Shaping a nanobody loop against a DUF222 domain-containing protein

The surface covered by this binder is a mostly helical patch on a DUF222 domain-containing protein from Micrococcales. It mixes aromatic and aliphatic side chains with polar and charged ones. The binder is a 126-residue nanobody that reaches the patch through its CDR3 loop. All structures and binding effects described here are computed predictions, not measurements.

Target sequence: MQNEHRTQPAEVLNPEAGMYRITADPDLLAACERAIDATYAEHPYYAARFAERGRSFSTTDSGWLVHTSGQGVEHATEQIAWLSRVLASRGMPTVLLEHHLGLLADEVRAVPGNDDRANVLSQVAQQMTTQRTAVIDARSTARLERDFDEATAAEPDRVARIGLLIVSAVADEVRGLVNVETSLRTWVADPARFSCAWIDAVDTCSKAARAAVRTA

Starting nanobody: AVQLQASGGGFVQPGGSLRLSCAASGFTFSSYTMGWFRQAPGKEREFVSAIGGGGGTTYYADSVKGRFTISRDNSKNTVYLQMNSLRAEDTATYYCARAGGYAGYFYLLEVAYDVWGQGTQVTVSS

Modelled complex:
């Protein structure tokens, strides 16, 4: 009986986020935090590039994702596709949101009465996986990430999962998303942060990902 | 169909004023951030101003602060740009646009806008 969705302005939790609506349900907010913890553990890139300020935006983005998941599958699909394009243009290739949606779906499902929201989040994540792997298949993606990891194994400043981000950025641009690899490279190919050998590995991975693009 | 129709452009002398209008249809207008962008010949399109769905939150490019005022009338599904103290460098095609999703801190990013009007010409010349 008490399944009504409560909302609040995002700026209650992050003054920089603005007035858009996010969930106010404390159990769903806790689910967001658990999902963010899991996402950041899988993708250390988030903390390394965007620090604590970036985490504040992950909190309000996740609260918005939960809110949006309750507004119907068609609406949620459209809105989350919009978010994926915006984040990709700012250095977060779509695989990052895709993985987060899966983890968020798991945590939301654990909150009683929220199976429908969890199903929407999982369904959008699956659509994003399908879109990405239609461009560069899962086997090629895994091989390219493994090759990047091997090429960078000795680098003292290495960050895990960067090879996956490079492959996703290439796939995103083939799908017509803009500024994805450029905005990623601002950080992952920064010579003030990374060695020449690391940057060469980034370039090699990008080139190999473009060669792995599936033909129609 | 989601549509935006910008109007109100024209010729004006430096120091003059114009008011642009953008009529929206096909969506729940009050739920969306609306923005104005402009493009001068040979230049990239640039952010001018944006207004949140409720009308209380407004944003301006530094180059227009104090001279331009954005407003909206949700009962008429229309966003406005009042342009005062116009200068030659304000000459451009002005486009209205609807931000997708929540827009939030993305208000100045062109990529955050998913629907675009066809534009209206503003020419400031003596």
């Amino acid at each position: 009986m008490q399944n009504e969705h409560r909302t609040q302005p995002a700026e209650v939790l992050n003054p920089e986020a603005g007035m858009y609506r996010i969930t106010a349900d404390p159990d769903l907010l806790a689910a967001c935090e658990r999902a963010i913890d899991a996402t950041y553990a899988e993708h250390p890139y988030y903390a390394a590039r965007f620090a604590e300020r970036g985490r504040s935006f992950s909190t309000t983005d996740s609260g918005w994702l939960v809110h949006t998941s309750g507004q119907g599958v068609e609406h949620a699909t459209e809105q989350i596709a919009w978010l994926s394009r915006v984040l990709a243009s700012r250095g977060m290739p779509t695989v990052l949101l895709e993985h987060h949606l899966g983890l968020l779906a798991d945590e939301v499902r654990a909150v009683p009465g929220n199976d429908d929201r969890a199903n929407v989040l999982s369904q959008v994540a699956q659509q994003m996986t399908t879109q990405r792997t239609a461009v560069i298949d899962a086997r090629s993606t895994a091989r390219l990430e493994r090759d990047f990891d091997e090429a960078t194994a000795a680098e003292p400043d290495r960050v895990a999962r960067i090879g996956l981000l490079i492959v996703s950025a290439v796939a995103d641009e083939v799908r017509g998303l803009v500024n994805v690899e450029t905005s990623l490279r601002t950080w992952v190919a920064d010579p003030a942060r990374f060695s020449c050998a690391w940057i060469d590995a980034v370039d090699t991975c990008s080139k190999a990902a473009r060669a792995a693009v599936r033909t129609a | 169909a989601v549509q935006l129709q910008a109007s109100g452009g024209g010729f004006v002398q430096p120091g003059g004023s114009l008011r642009l209008s953008c009529a929206a249809s096909g969506f729940t207008f009050s739920s969306y951030t609306m923005g104005w962008f402009r493009q001068a010949p040979g230049k990239e399109r640039e952010f001018v101003s944006a207004i949140g769905g409720g009308g209380g939150t407004t944003y301006y490019a530094d180059s227009v602060k104090g001279r331009f005022t954005i407003s909206r009338d949700n009962s008429k599904n229309t966003v406005y740009l009042q342009m005062n103290s116009l200068r030659a460098e304000d000459t451009a095609t002005y486009y209205c646009a609807r931000a997708g999703g929540y827009a939030g801190y993305f208000y100045l990013l062109e990529v955050a806008y998913d629907v675009w009007g066809q534009g209206t010409q503003v020419t400031v010349s003596s």

Numbering runs sequentially along each chain, without an antibody scheme. At the start, binder Tyr102 lies against target Tyr20, Trp64, Trp82 and Leu83 and hydrogen-bonds to Asp61. Binder Tyr105, Phe106, Leu109 and Val111 add further packing, and the Ala112 backbone adds a hydrogen bond. Each candidate makes one replacement in the parent, the best design so far.

Phe106Asp replaces a binder ring that rests on target Trp82, Val86 and Arg90. Given this replacement, the binder will likely bind the target far worse. No reliable bound arrangement emerges. Aspartate could in principle pair with Arg90, but that apparently cannot repay the loss of a broad nonpolar surface. Phenylalanine stays.

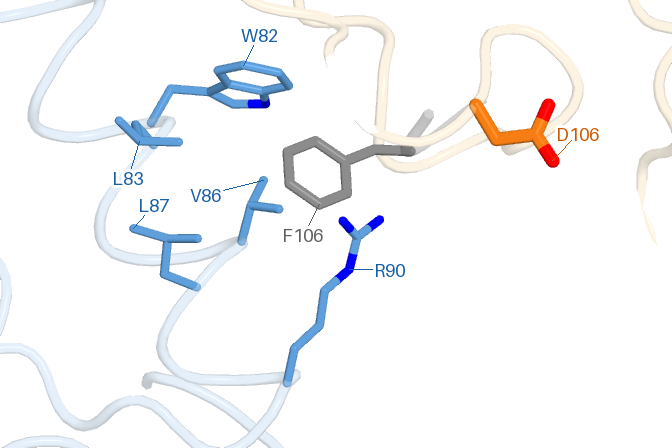
Phe106Asp, with the old side chain in gray, the new one in orange, and target residues including Trp82, Val86 and Arg90 in blue. These views use one predicted model apiece and draw its polar contacts as dashes; the text goes by what most predictions agree on, which may be fewer bonds.

Gly101Ala adds a methyl group where the binder only grazes target Trp64, Gln79 and Trp82. It is a predicted loss for binding, and the parent stands. The Ala101 backbone does hydrogen-bond to Gln79, so the contacts alone do not explain the decline. Perhaps the loop needs a conformation that glycine adopts more easily.

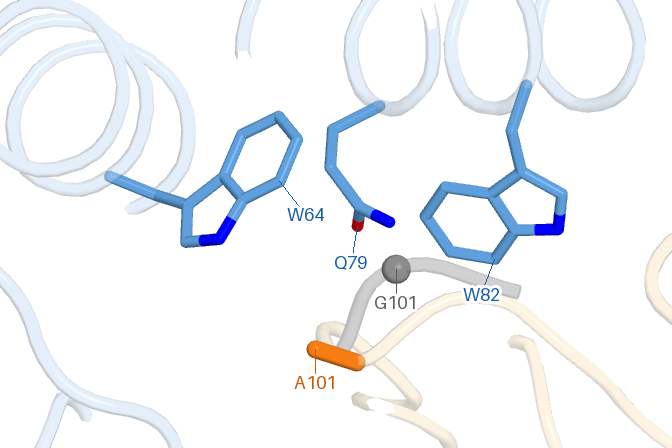
Gly101Ala beside target Trp64, Gln79 and Trp82.

Tyr105Val exchanges the binder ring lying against target Phe57 for a small, branched side chain. When you put it into the binder, predicted affinity rises, and this candidate becomes the parent. Val105 sits against Ala17 in a target loop. A ring seems dispensable here, and valine may fit this edge of the site more comfortably.

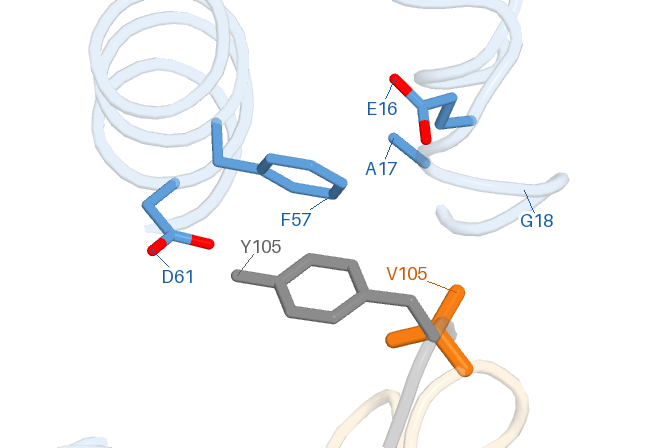
Tyr105Val with target Glu16, Ala17, Phe57 and Asp61.

Gly101Lys puts a long, positive side chain at the binder glycine that skims target Trp64, Gln79 and Trp82. This variant is expected to bind far less tightly than the parent and is set aside. Its placement on the target is uncertain. Since even alanine is unfavorable, crowding or backbone strain is a plausible cause.

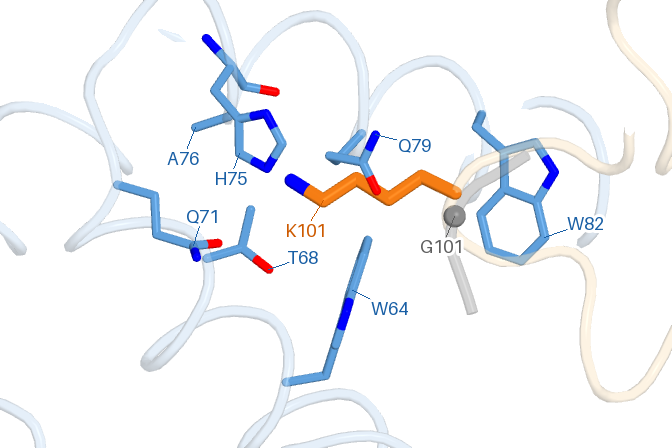
Gly101Lys laid onto the parent's pose, near target Trp64, His75, Gln79 and Trp82.

Leu109Pro changes the binder leucine that leans on target Arg90. Applied to the parent, it strongly disfavors modelled binding, so leucine is retained. No dependable pose is found. Proline both removes leucine's reach and restricts the backbone, and either effect could unsettle the loop.

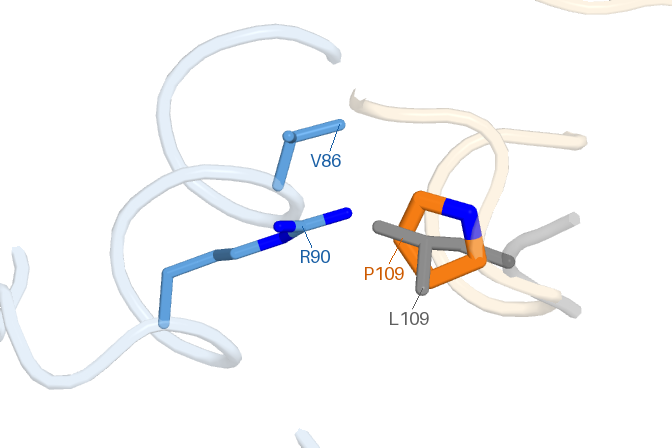
Leu109Pro next to target Val86 and Arg90.

Gly101Arg brings a guanidinium group to the binder's light contact with target Trp64, Gln79 and Trp82. If the binder receives it, binding will likely be far worse, and the parent is unchanged. The complex cannot be modelled with confidence. Arginine often stacks well on tryptophan, but presumably this position cannot present it without distorting the loop.

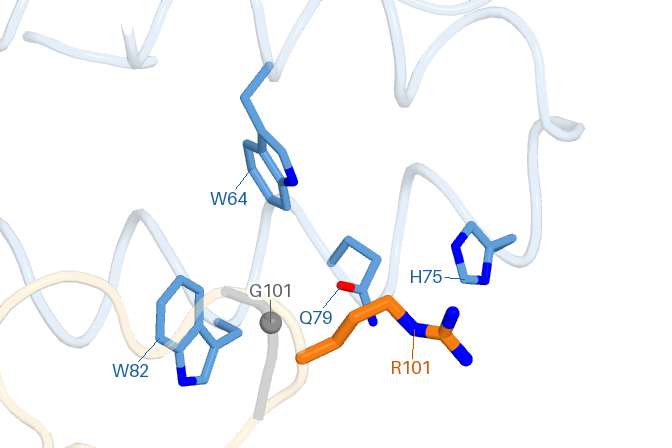
Gly101Arg overlaid on the parent's pose, with target Trp64, His75, Gln79 and Trp82.

Gly101Phe offers an uncharged ring at the same binder position, beside target Trp64, Gln79 and Trp82. It is a large computed loss for binding and is dropped, with no convincing docked structure. Positive charge is therefore unlikely to be the whole problem at this position, and size or backbone geometry fits the results better.

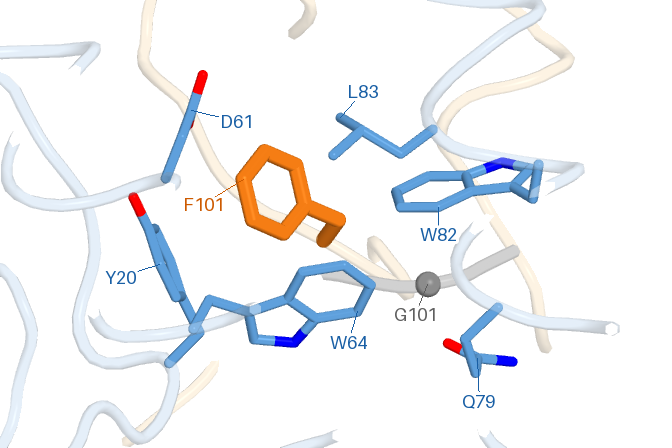
Gly101Phe among target Tyr20, Trp64, Gln79 and Trp82.

Gly100Pro alters the neighboring binder glycine, which just brushes target Trp82. With proline in place, predicted affinity falls steeply, and the glycine is kept. The new contacts cannot be trusted. Exchanging the most flexible residue for the most constrained may prevent CDR3 from taking its bound shape.

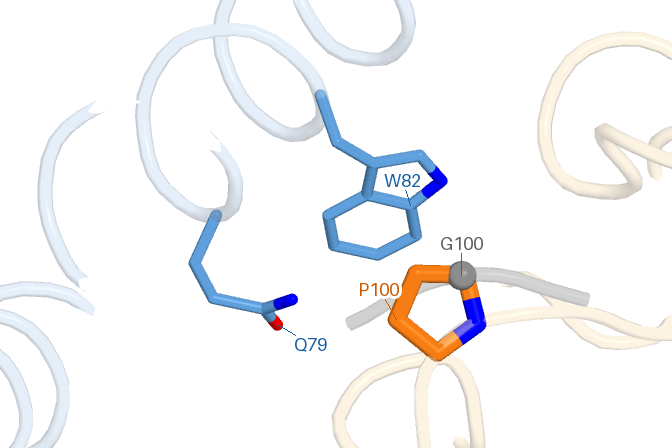
Gly100Pro near target Gln79 and Trp82.

Phe106Ser substitutes a small, neutral side chain for the binder ring spanning target Trp82, Val86 and Arg90. By prediction, this variant may well bind far less tightly than the parent, which stays. It finds no clear seat on the target. Because serine is uncharged, the missing ring is a likely explanation for both this result and the aspartate one.

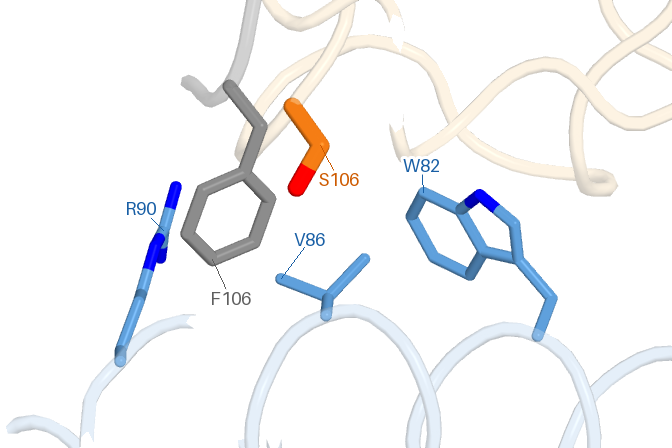
Phe106Ser facing target Trp82, Val86 and Arg90.

Gly101Ser adds a small polar group where the binder lightly meets target Trp64, Gln79 and Trp82. In the parent, it is predicted to disfavor binding heavily and is not adopted. No well-defined complex results. Although a hydroxyl could bond to Gln79, even a small side chain seems hard to accommodate.

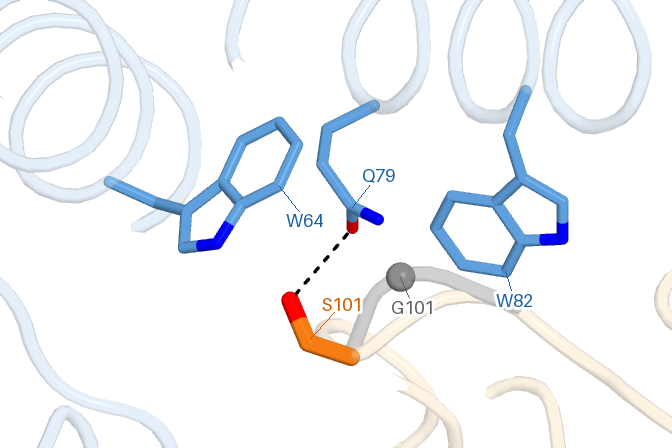
Gly101Ser alongside target Trp64, Gln79 and Trp82.

Phe106Gly removes the binder side chain covering target Trp82, Val86 and Arg90 altogether. Given this change, the binder is expected to bind far worse, so Phe106 remains. The pose is unresolved. Glycine introduces no polar side chain, which again points to lost packing, though extra flexibility may contribute.

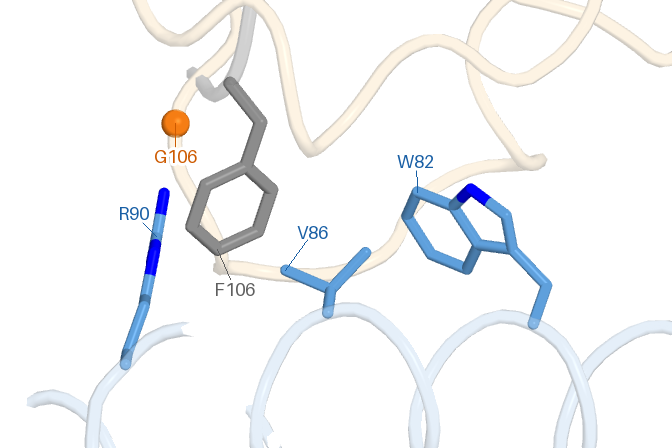
Phe106Gly with target Trp82, Val86 and Arg90.

Asp114Thr removes a negative charge from a binder position in marginal contact with target Arg85. It is a predicted gain for binding and joins Val105 in the new parent. Thr114 only grazes Trp82 and Arg85, but elsewhere the backbone of binder Gly100 gains a hydrogen bond to target Gln79. The benefit may thus be indirect, arising from how the loop settles.

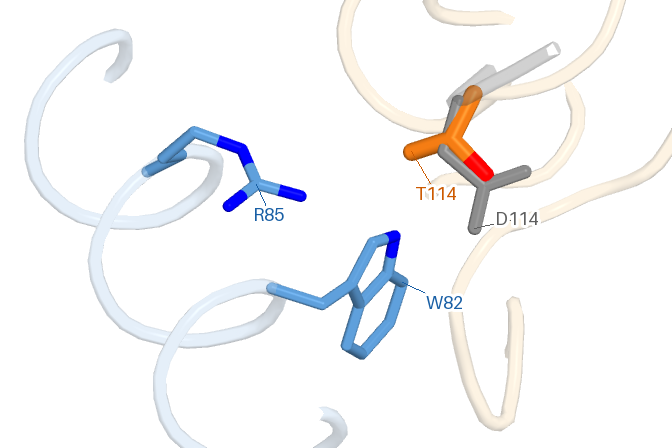
Asp114Thr beside target Trp82 and Arg85.

Ala112Met lengthens a binder residue whose backbone hydrogen-bonds to target Trp82. When you put methionine here, computed affinity falls sharply, and alanine is kept. No credible binding geometry is obtained. A backbone bond requires close approach, which the larger side chain may obstruct.

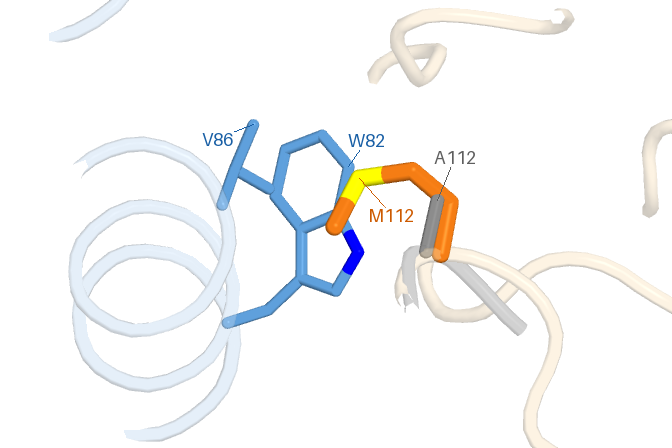
Ala112Met near target Trp82 and Val86.

Gly100Ala adds a methyl group to the binder glycine whose backbone now bonds to target Gln79. This candidate is predicted to bind far less tightly than the parent and is discarded. Its position on the target is in doubt. Together with the proline result, this suggests a need for glycine's small size or backbone freedom.

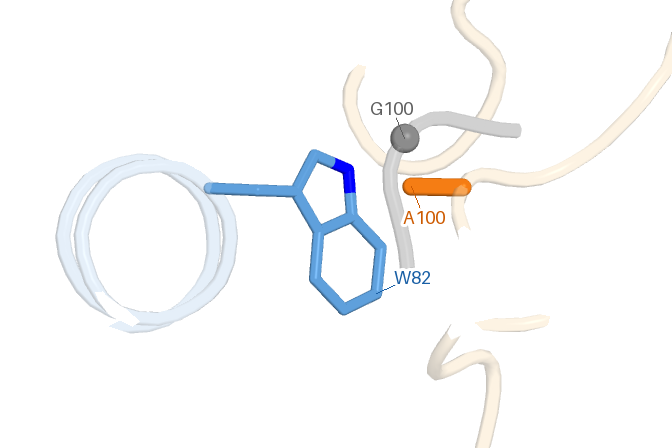
Gly100Ala next to target Trp82.

Val105Arg places a long, positive side chain at a binder position that, in the current parent, rests against target Phe57. Applied to that parent, it favors predicted binding and is carried forward. Arg105 keeps the Phe57 contact and forms a salt bridge with target Asp61. The likely advantage is that one side chain serves both an aromatic neighbor and an acidic one.

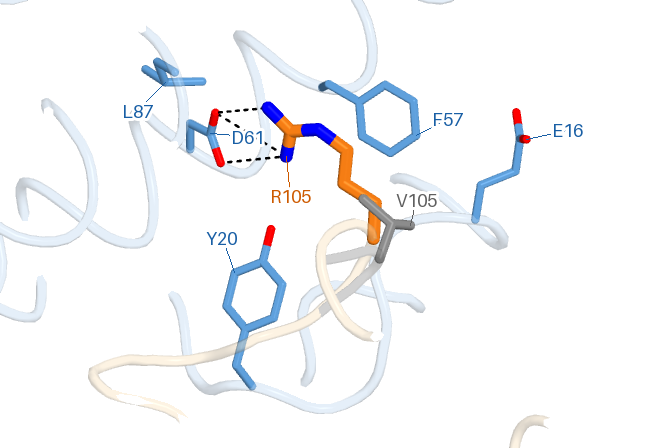
Val105Arg with target Glu16, Tyr20, Phe57 and Asp61.

The best design overall carries Tyr105Arg and Asp114Thr relative to the start. It is predicted to bind far better than the starting nanobody, and its interface is modelled with confidence.

Final nanobody: AVQLQASGGGFVQPGGSLRLSCAASGFTFSSYTMGWFRQAPGKEREFVSAIGGGGGTTYYADSVKGRFTISRDNSKNTVYLQMNSLRAEDTATYYCARAGGYAGRFYLLEVAYTVWGQGTQVTVSS

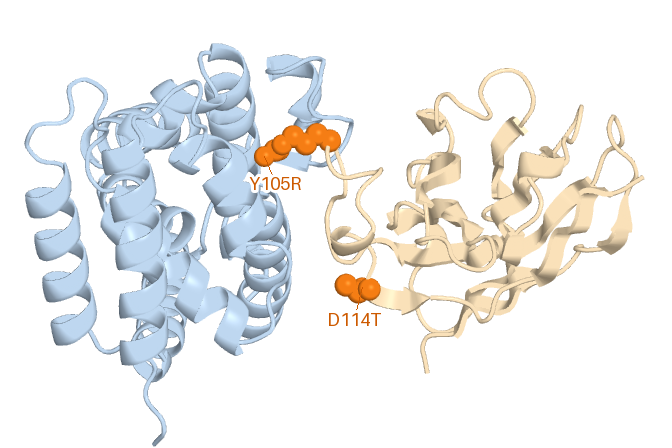
The whole final complex, with the target in pale blue, the binder in pale orange, and the changed side chains Arg105 and Thr114 as orange spheres.

For this target, the predictions favor an aromatic core in CDR3. Binder Phe106 covers target Trp82 and Val86, and aspartate, serine and glycine are all poor substitutes. Binder Tyr102 sits among target Tyr20, Trp64, Trp82 and Leu83 and bonds to Asp61, while binder Val111 meets target Val86; neither is varied, so their roles rest on contacts alone. Around this core, the preferred binder residues are arginine at 105, reaching target Phe57 and Asp61, leucine at 109 against target Arg90, and threonine over aspartate at 114.

The predictions also favor small residues where the binder backbone approaches target Gln79 and Trp82: glycine at 100 and 101, and alanine at 112. They argue against adding bulk at those positions, placing proline at 100 or 109, or giving up the ring at 106 for a small or acidic residue.